Fitting a minibinder to phosphoribosyl-ATP pyrophosphatase

How can a small protein cover a surface where oily side chains lie beside charged groups and a serine-rich loop? Burying the oily parts is favorable, but any polar group that loses its water needs a new partner. This is the problem a site on bacterial phosphoribosyl-ATP pyrophosphatase poses for a 64-residue minibinder, which meets it with two helices.

The target sequence: MPENDIFKKLFAVLESRKSAEPSSSYVASLYANGTEKINSKITEEASEVCEAAMETDKKHLVHEICDLIFHTLVLAEHREITLSEIEAELARRFGTSGIEEKVSRPVKKDAAHKENKENNNAS

The starting binder: MNSSDEEEEALFMAFADVLEEHVEEKIEEEGDEMTDEDKEILRAEPQLLRAAFEAYFAEKRARQ

Folding the sequences together gives this model.
């Protein structure tokens, strides 16, 4: 909901590249090559995230996560999905599905999952 | 001081670093088909992103 958040700045730059020449803009070249090229970058960066996650150096993992996020936002701009739409979907899921139901029941044993790797970004 | 603000700025500058790396990769892969002017314009693209983040953090510091 903040209108001046840093991700809005990033999105505005990515959107401005829709009118740039592909020969003179990496982002414009992704738009010009289309969804298949952008998907290819996303898949490649997702693999790099997984490889970095096996390392102890968290700076590399942060870098690869940023690379993946960057390309998913390029895809969003290419397909005319706004940052507000992404934020609205996240807020919808956060408000309807997760916290109230889990708080009203003890930690589930049947899933055998580890919740401690999930940071609380709700505070 | 304000090490958390400096860490936040460094984190967002990572997006500009990412873009710069991909710009340089494009130049390496396609540079024989590019003019020097094309390469200069390409290299300016990450600087647009750096400038946007610099402006954001300068405004944030001015409000302190």

Structures and outcomes alike are computed, not measured: each shift in binding reflects how a structure prediction model rates that variant's interface. Every step changes the binder and is compared with the reference, the best design so far, which at first is the starting binder.

What does K26N do to binding?

Prediction: It weakens binding sharply, and the change is dropped. The binder's K26, on helix 1, only grazes target P22, Y26 and S29, yet with asparagine there the binder cannot be placed reliably. Such light contacts do not explain so large a loss.

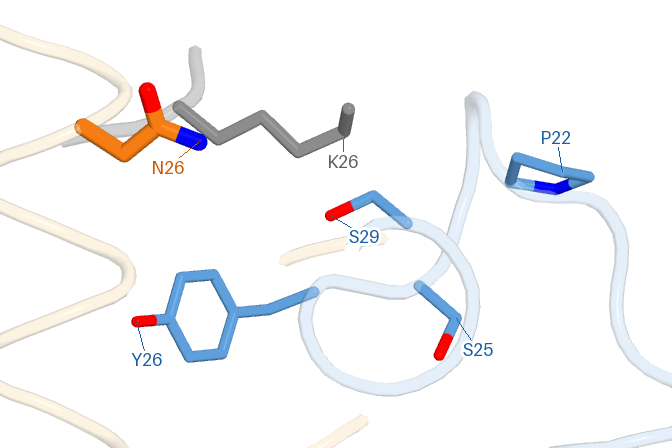
K26N beside target P22, Y26 and S29, with the old side chain gray, the new one orange and target residues blue. Dashes in these pictures mark polar contacts in a single prediction; only those that persist from model to model count as bonds in the text.

Does L42F damage binding to the target?

Prediction: It does; binding suffers, so leucine stays. L42, on helix 2, rests against the target's loop residues S24 and S25. The phenylalanine variant has no dependable placement, perhaps because a larger, rigid ring fits poorly against that loop.

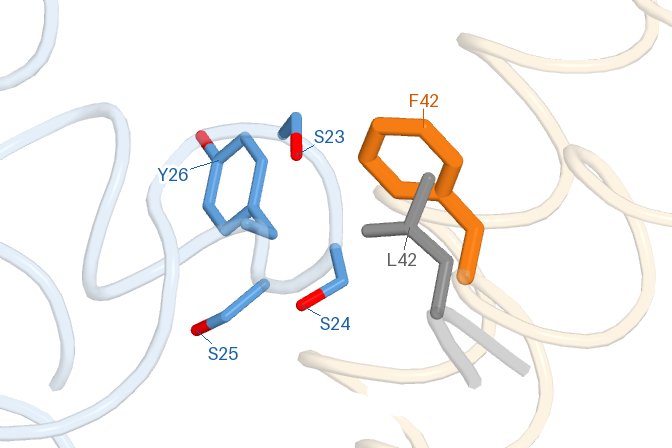
L42F near target S23, S24, S25 and Y26.

If the reference acquires L49Y, which way does binding move?

Prediction: Steeply downward, and the reference stands. L49, on helix 2, lies against target L10 and V13, both nonpolar. With tyrosine the arrangement of the complex becomes uncertain, which suggests that its ring and hydroxyl match this oily patch less well than leucine does.

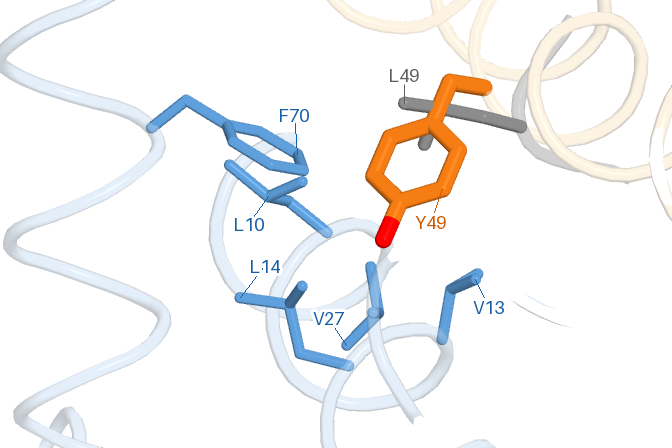
L49Y among target L10, V13, L14 and F70.

What does E45T do to binding?

Prediction: It weakens binding greatly, so glutamate stays. The binder's E45, on helix 2, touches target R17 and hydrogen-bonds to target S25 and the backbone of Y26 and V27. Threonine is probably too short to reproduce this network, and the variant finds no convincing fit.

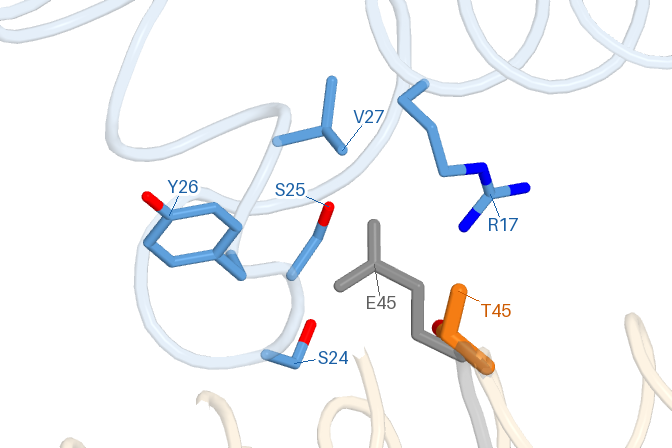
E45T laid onto the reference's pose, with target R17, S25, Y26 and V27.

Does H22D/K26L damage binding?

Prediction: It does; binding suffers, and neither change is kept. H22, on helix 1, contacts target Y26, D67 and H71 and hydrogen-bonds to D67. Aspartate retains only the Y26 packing and puts negative charge near the target's E45 and D67. The binder's new L26 settles against target Y26, but its E45 loses packing there, and its E25 approaches the like-charged target E44. Repulsion is a plausible cause, although the two changes cannot be judged separately.

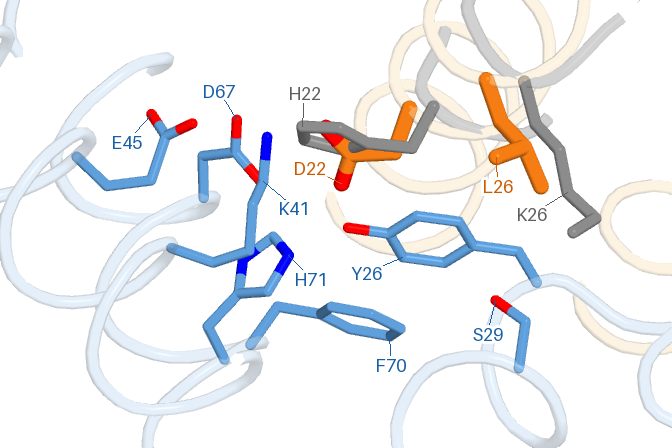
H22D/K26L near target Y26, E45, D67 and H71.

If the reference acquires V18S/E25K, which way does binding move?

Prediction: Downward, and the pair is set aside. On helix 1, V18 nestles among target H63, C66, D67 and F70, while E25 has no lasting contact. The variant cannot be placed with confidence. Losing valine's nonpolar surface may matter, but so may reversing the charge at position 25.

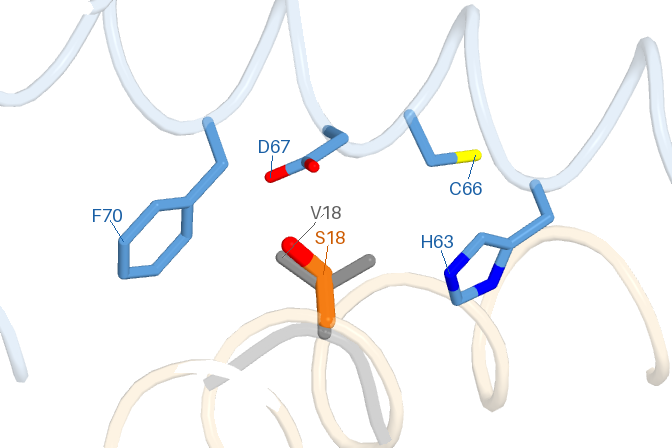
V18S among target H63, C66, D67 and F70.

What does F12A do to binding?

Prediction: It strengthens binding greatly, and this variant becomes the reference. F12, on helix 1, contacts target I6 and F7; alanine keeps only I6. However, the binder's E8 and L11 now reach target I6, and its F53 reaches target K9. Removing the bulky ring may let the surrounding surfaces sit closer together.

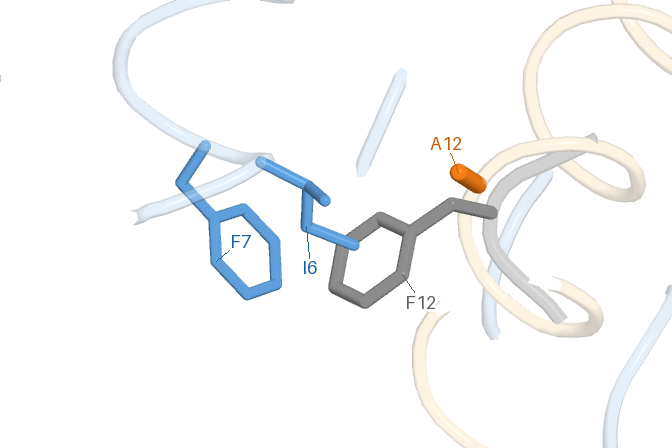
F12A beside target I6 and F7.

Does Y56F damage binding?

Prediction: It does; binding suffers badly, so tyrosine stays. Y56, on helix 2, lies against target D5, I6 and K9. Phenylalanine trades I6 for target N4, and target I6 gains the binder's F15 while losing its L11. The missing hydroxyl may help position the ring, but these small shifts hardly explain the size of the loss.

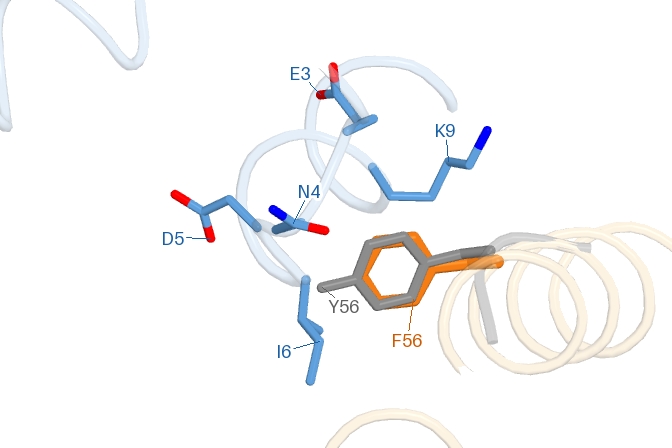
Y56F near target N4, D5, I6 and K9.

If the reference acquires F15E, which way does binding move?

Prediction: Far downward, and the change is discarded. F15, on helix 1, sits in a hydrophobic cluster of target F7, L10, C66, I69 and F70. Glutamate leaves no reliable complex, probably because it removes the ring's broad packing and brings a charge into oily surroundings.

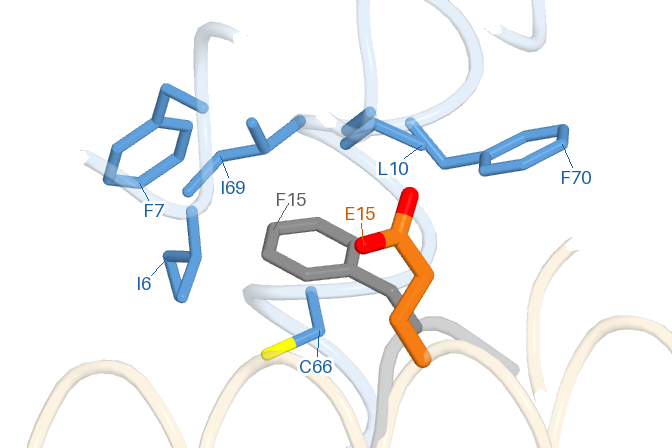
F15E laid onto the reference's pose, with target F7, L10, C66, I69 and F70.

What does H22Q do to binding?

Prediction: It weakens binding, so the reference is unchanged. In this reference, H22 hydrogen-bonds to target Y26 and D67. Glutamine still touches target Y26 and H71 and still bonds to Y26, but exchanges D67 for target K41. The new bond apparently does not compensate for the old one.

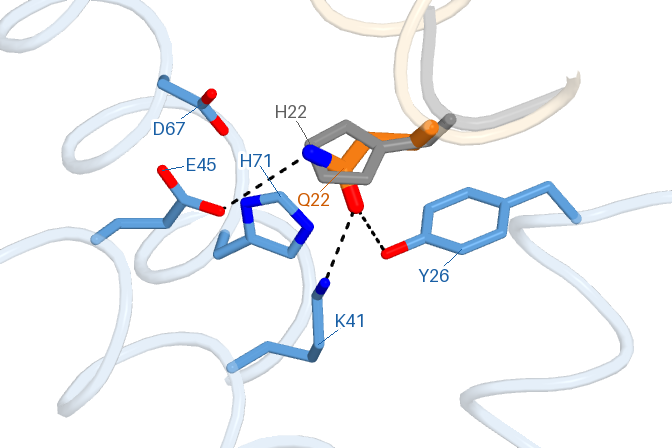
H22Q near target Y26, K41, D67 and H71.

Does F53L damage binding?

Prediction: It does, severely, and phenylalanine stays. F53, on helix 2, spans target I6, K9 and L10, whereas leucine merely brushes I6. Both are hydrophobic, so the ring's reach and breadth seem to be what counts.

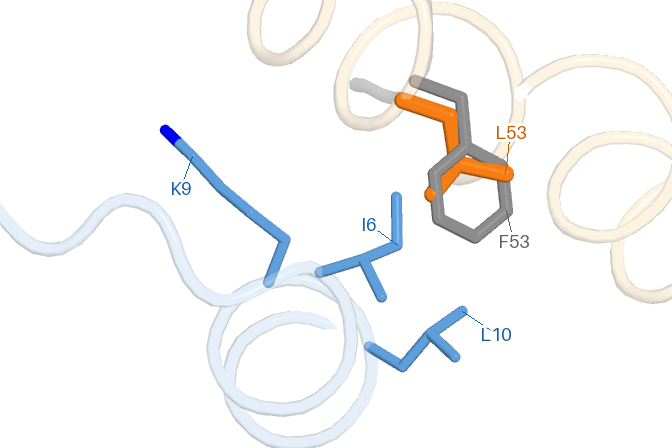
F53L beside target I6, K9 and L10.

If the reference acquires E45L, which way does binding move?

Prediction: Sharply downward, and glutamate is retained. Here the binder's E45 forms a salt bridge with target R17 and hydrogen bonds with target S25 and the Y26 backbone. A leucine side chain can make none of these, and the binder's position becomes uncertain. Together with threonine's result, this points to a need for the carboxylate.

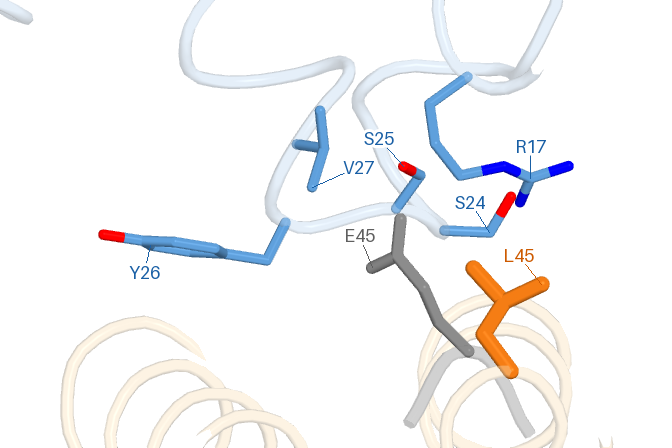
E45L laid onto the reference's pose, with target R17, S25, Y26 and V27.

What does F15N do to binding?

Prediction: It weakens binding drastically and is not kept. The ring that contacts target F7, L10, C66, I69 and F70 gives way to a small amide, and no trustworthy placement emerges. Asparagine is neutral, so lost hydrophobic packing explains both changes at this position better than charge alone.

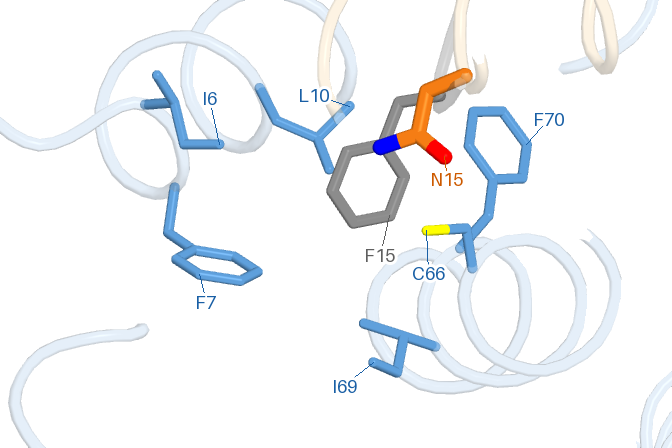
F15N laid onto the reference's pose, with target F7, L10, C66, I69 and F70.

Does A12M damage binding?

Prediction: It does; binding suffers heavily, so alanine stays. Both side chains touch target I6, and the contacts offer no explanation. Still, methionine and phenylalanine each fare much worse than alanine, which suggests there is little room here.

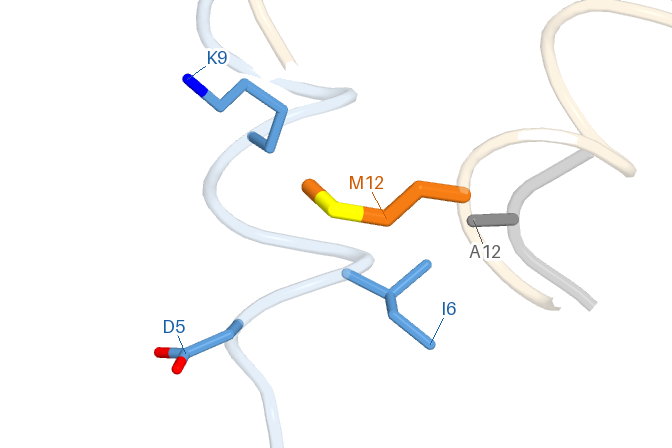
A12M near target D5, I6 and K9.

If the reference acquires I41G, which way does binding move?

Prediction: Upward, and I41G joins F12A in the reference. I41, on helix 2, leans on target S24, which glycine scarcely reaches. In exchange, the binder's D38 contacts and hydrogen-bonds to target S23, and the backbone of its L42 bonds to that of target S24. Removing the side chain seems to let the loop draw nearer.

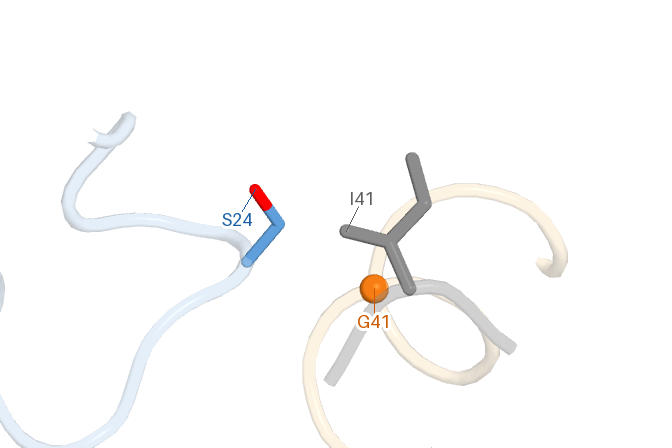
I41G beside target S24.

What does L11I/L49V do to binding?

Prediction: It weakens binding greatly, and both leucines stay. Position 11, on helix 1, touches target I6 either way. At 49, valine loses target L10 and only skims V13. The binder's L48 also parts from target R17, and its Y56 from target I6. Valine's shorter reach is a reasonable suspect, but neither change is tested alone.

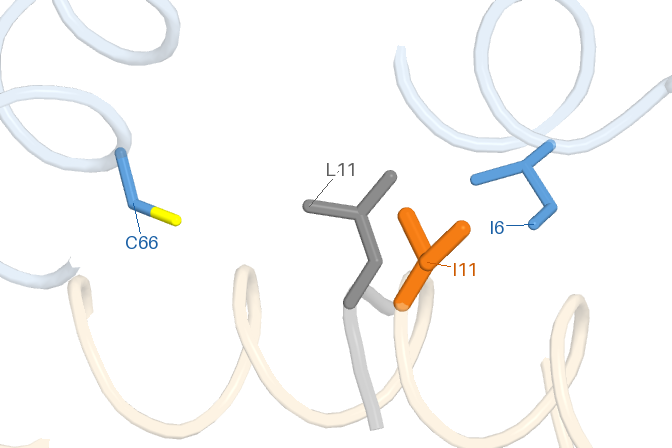
L11I near target I6 and C66.

Does L49K/Y56H damage binding?

Prediction: It does, severely, and the pair is dropped. Lysine puts a charge where L49 meets the nonpolar target L10 and V13. Histidine replaces a tyrosine that, in this reference, contacts target N4, D5, I6 and K9 and hydrogen-bonds to the N4 backbone. The complex is left poorly defined, and either change could be responsible.

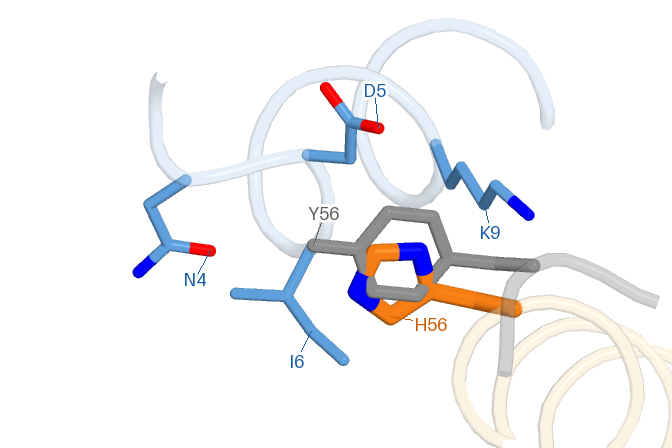
Y56H near target N4, D5, I6 and K9.

If the reference acquires H22M, which way does binding move?

Prediction: Downward, so the reference holds. Methionine preserves histidine's packing against target Y26 and H71 but loses the contact and hydrogen bond with D67. The binder's L48 and Y56 also lose target R17 and N4, respectively. As with glutamine, the missing D67 bond is a likely contributor.

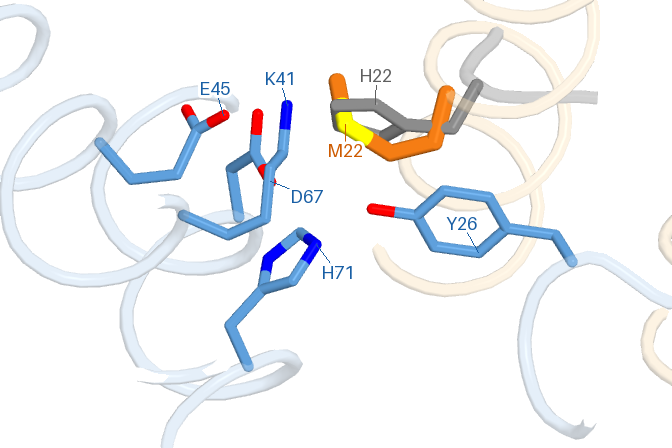
H22M near target Y26, D67 and H71.

What does A14I/H22N do to binding?

Prediction: It strengthens binding, and both changes are kept. On helix 1, A14 touches target C66, and isoleucine extends that contact to H63. Asparagine at 22 gives up packing against target D67 and H71 but hydrogen-bonds to both D67 and Y26. The binder's E21 and V23 gain packing against target H63 and Y26, respectively. Added nonpolar surface and well-placed hydrogen bonds may both help, though their shares are unknown.

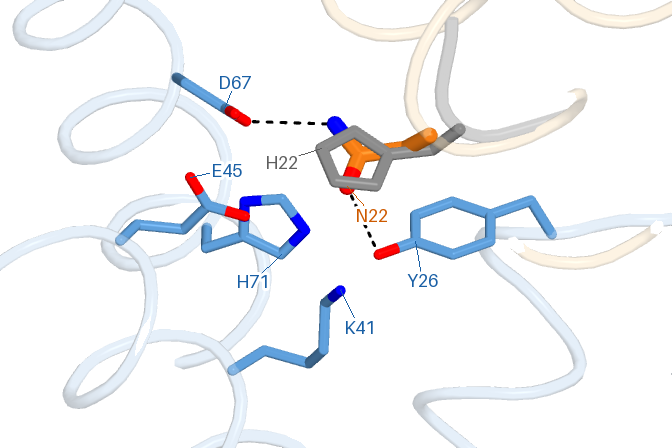
H22N near target Y26, D67 and H71.

The best design overall carries F12A/A14I/H22N/I41G. It is predicted to bind far better than the starting binder, and its interface is modelled with confidence.

Its sequence: MNSSDEEEEALAMIFADVLEENVEEKIEEEGDEMTDEDKEGLRAEPQLLRAAFEAYFAEKRARQ

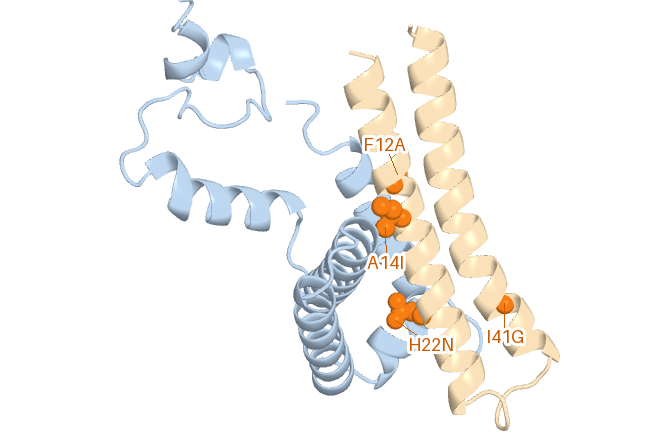
The whole final complex, with the target pale blue, the binder pale orange and side chains that differ from the start as orange spheres.

What, then, does this target want from a binder? The predictions favor a hydrophobic center: F15 in the cluster around target F7, L10 and F70, L49 against target L10 and V13, and F53 across target I6, K9 and L10. Nearby, tyrosine is preferred to phenylalanine at binder position 56. The binder's nonpolar I14 and V18 appear to suit target H63 and C66, though that evidence comes from paired changes.

For polar contacts, the predictions favor glutamate at binder position 45, facing target R17, S25 and the adjoining backbone, and a hydrogen-bond donor at 22 that meets target D67, as histidine and asparagine do. They also favor small residues in two places, alanine at 12 and glycine at 41, where neighbors gain contacts once bulk is removed. They argue against polar residues at 15, a shorter side chain at 53, aromatic replacements for leucine at 42 or 49, asparagine at 26 and, more tentatively, negative charge beside the target's E45 and D67.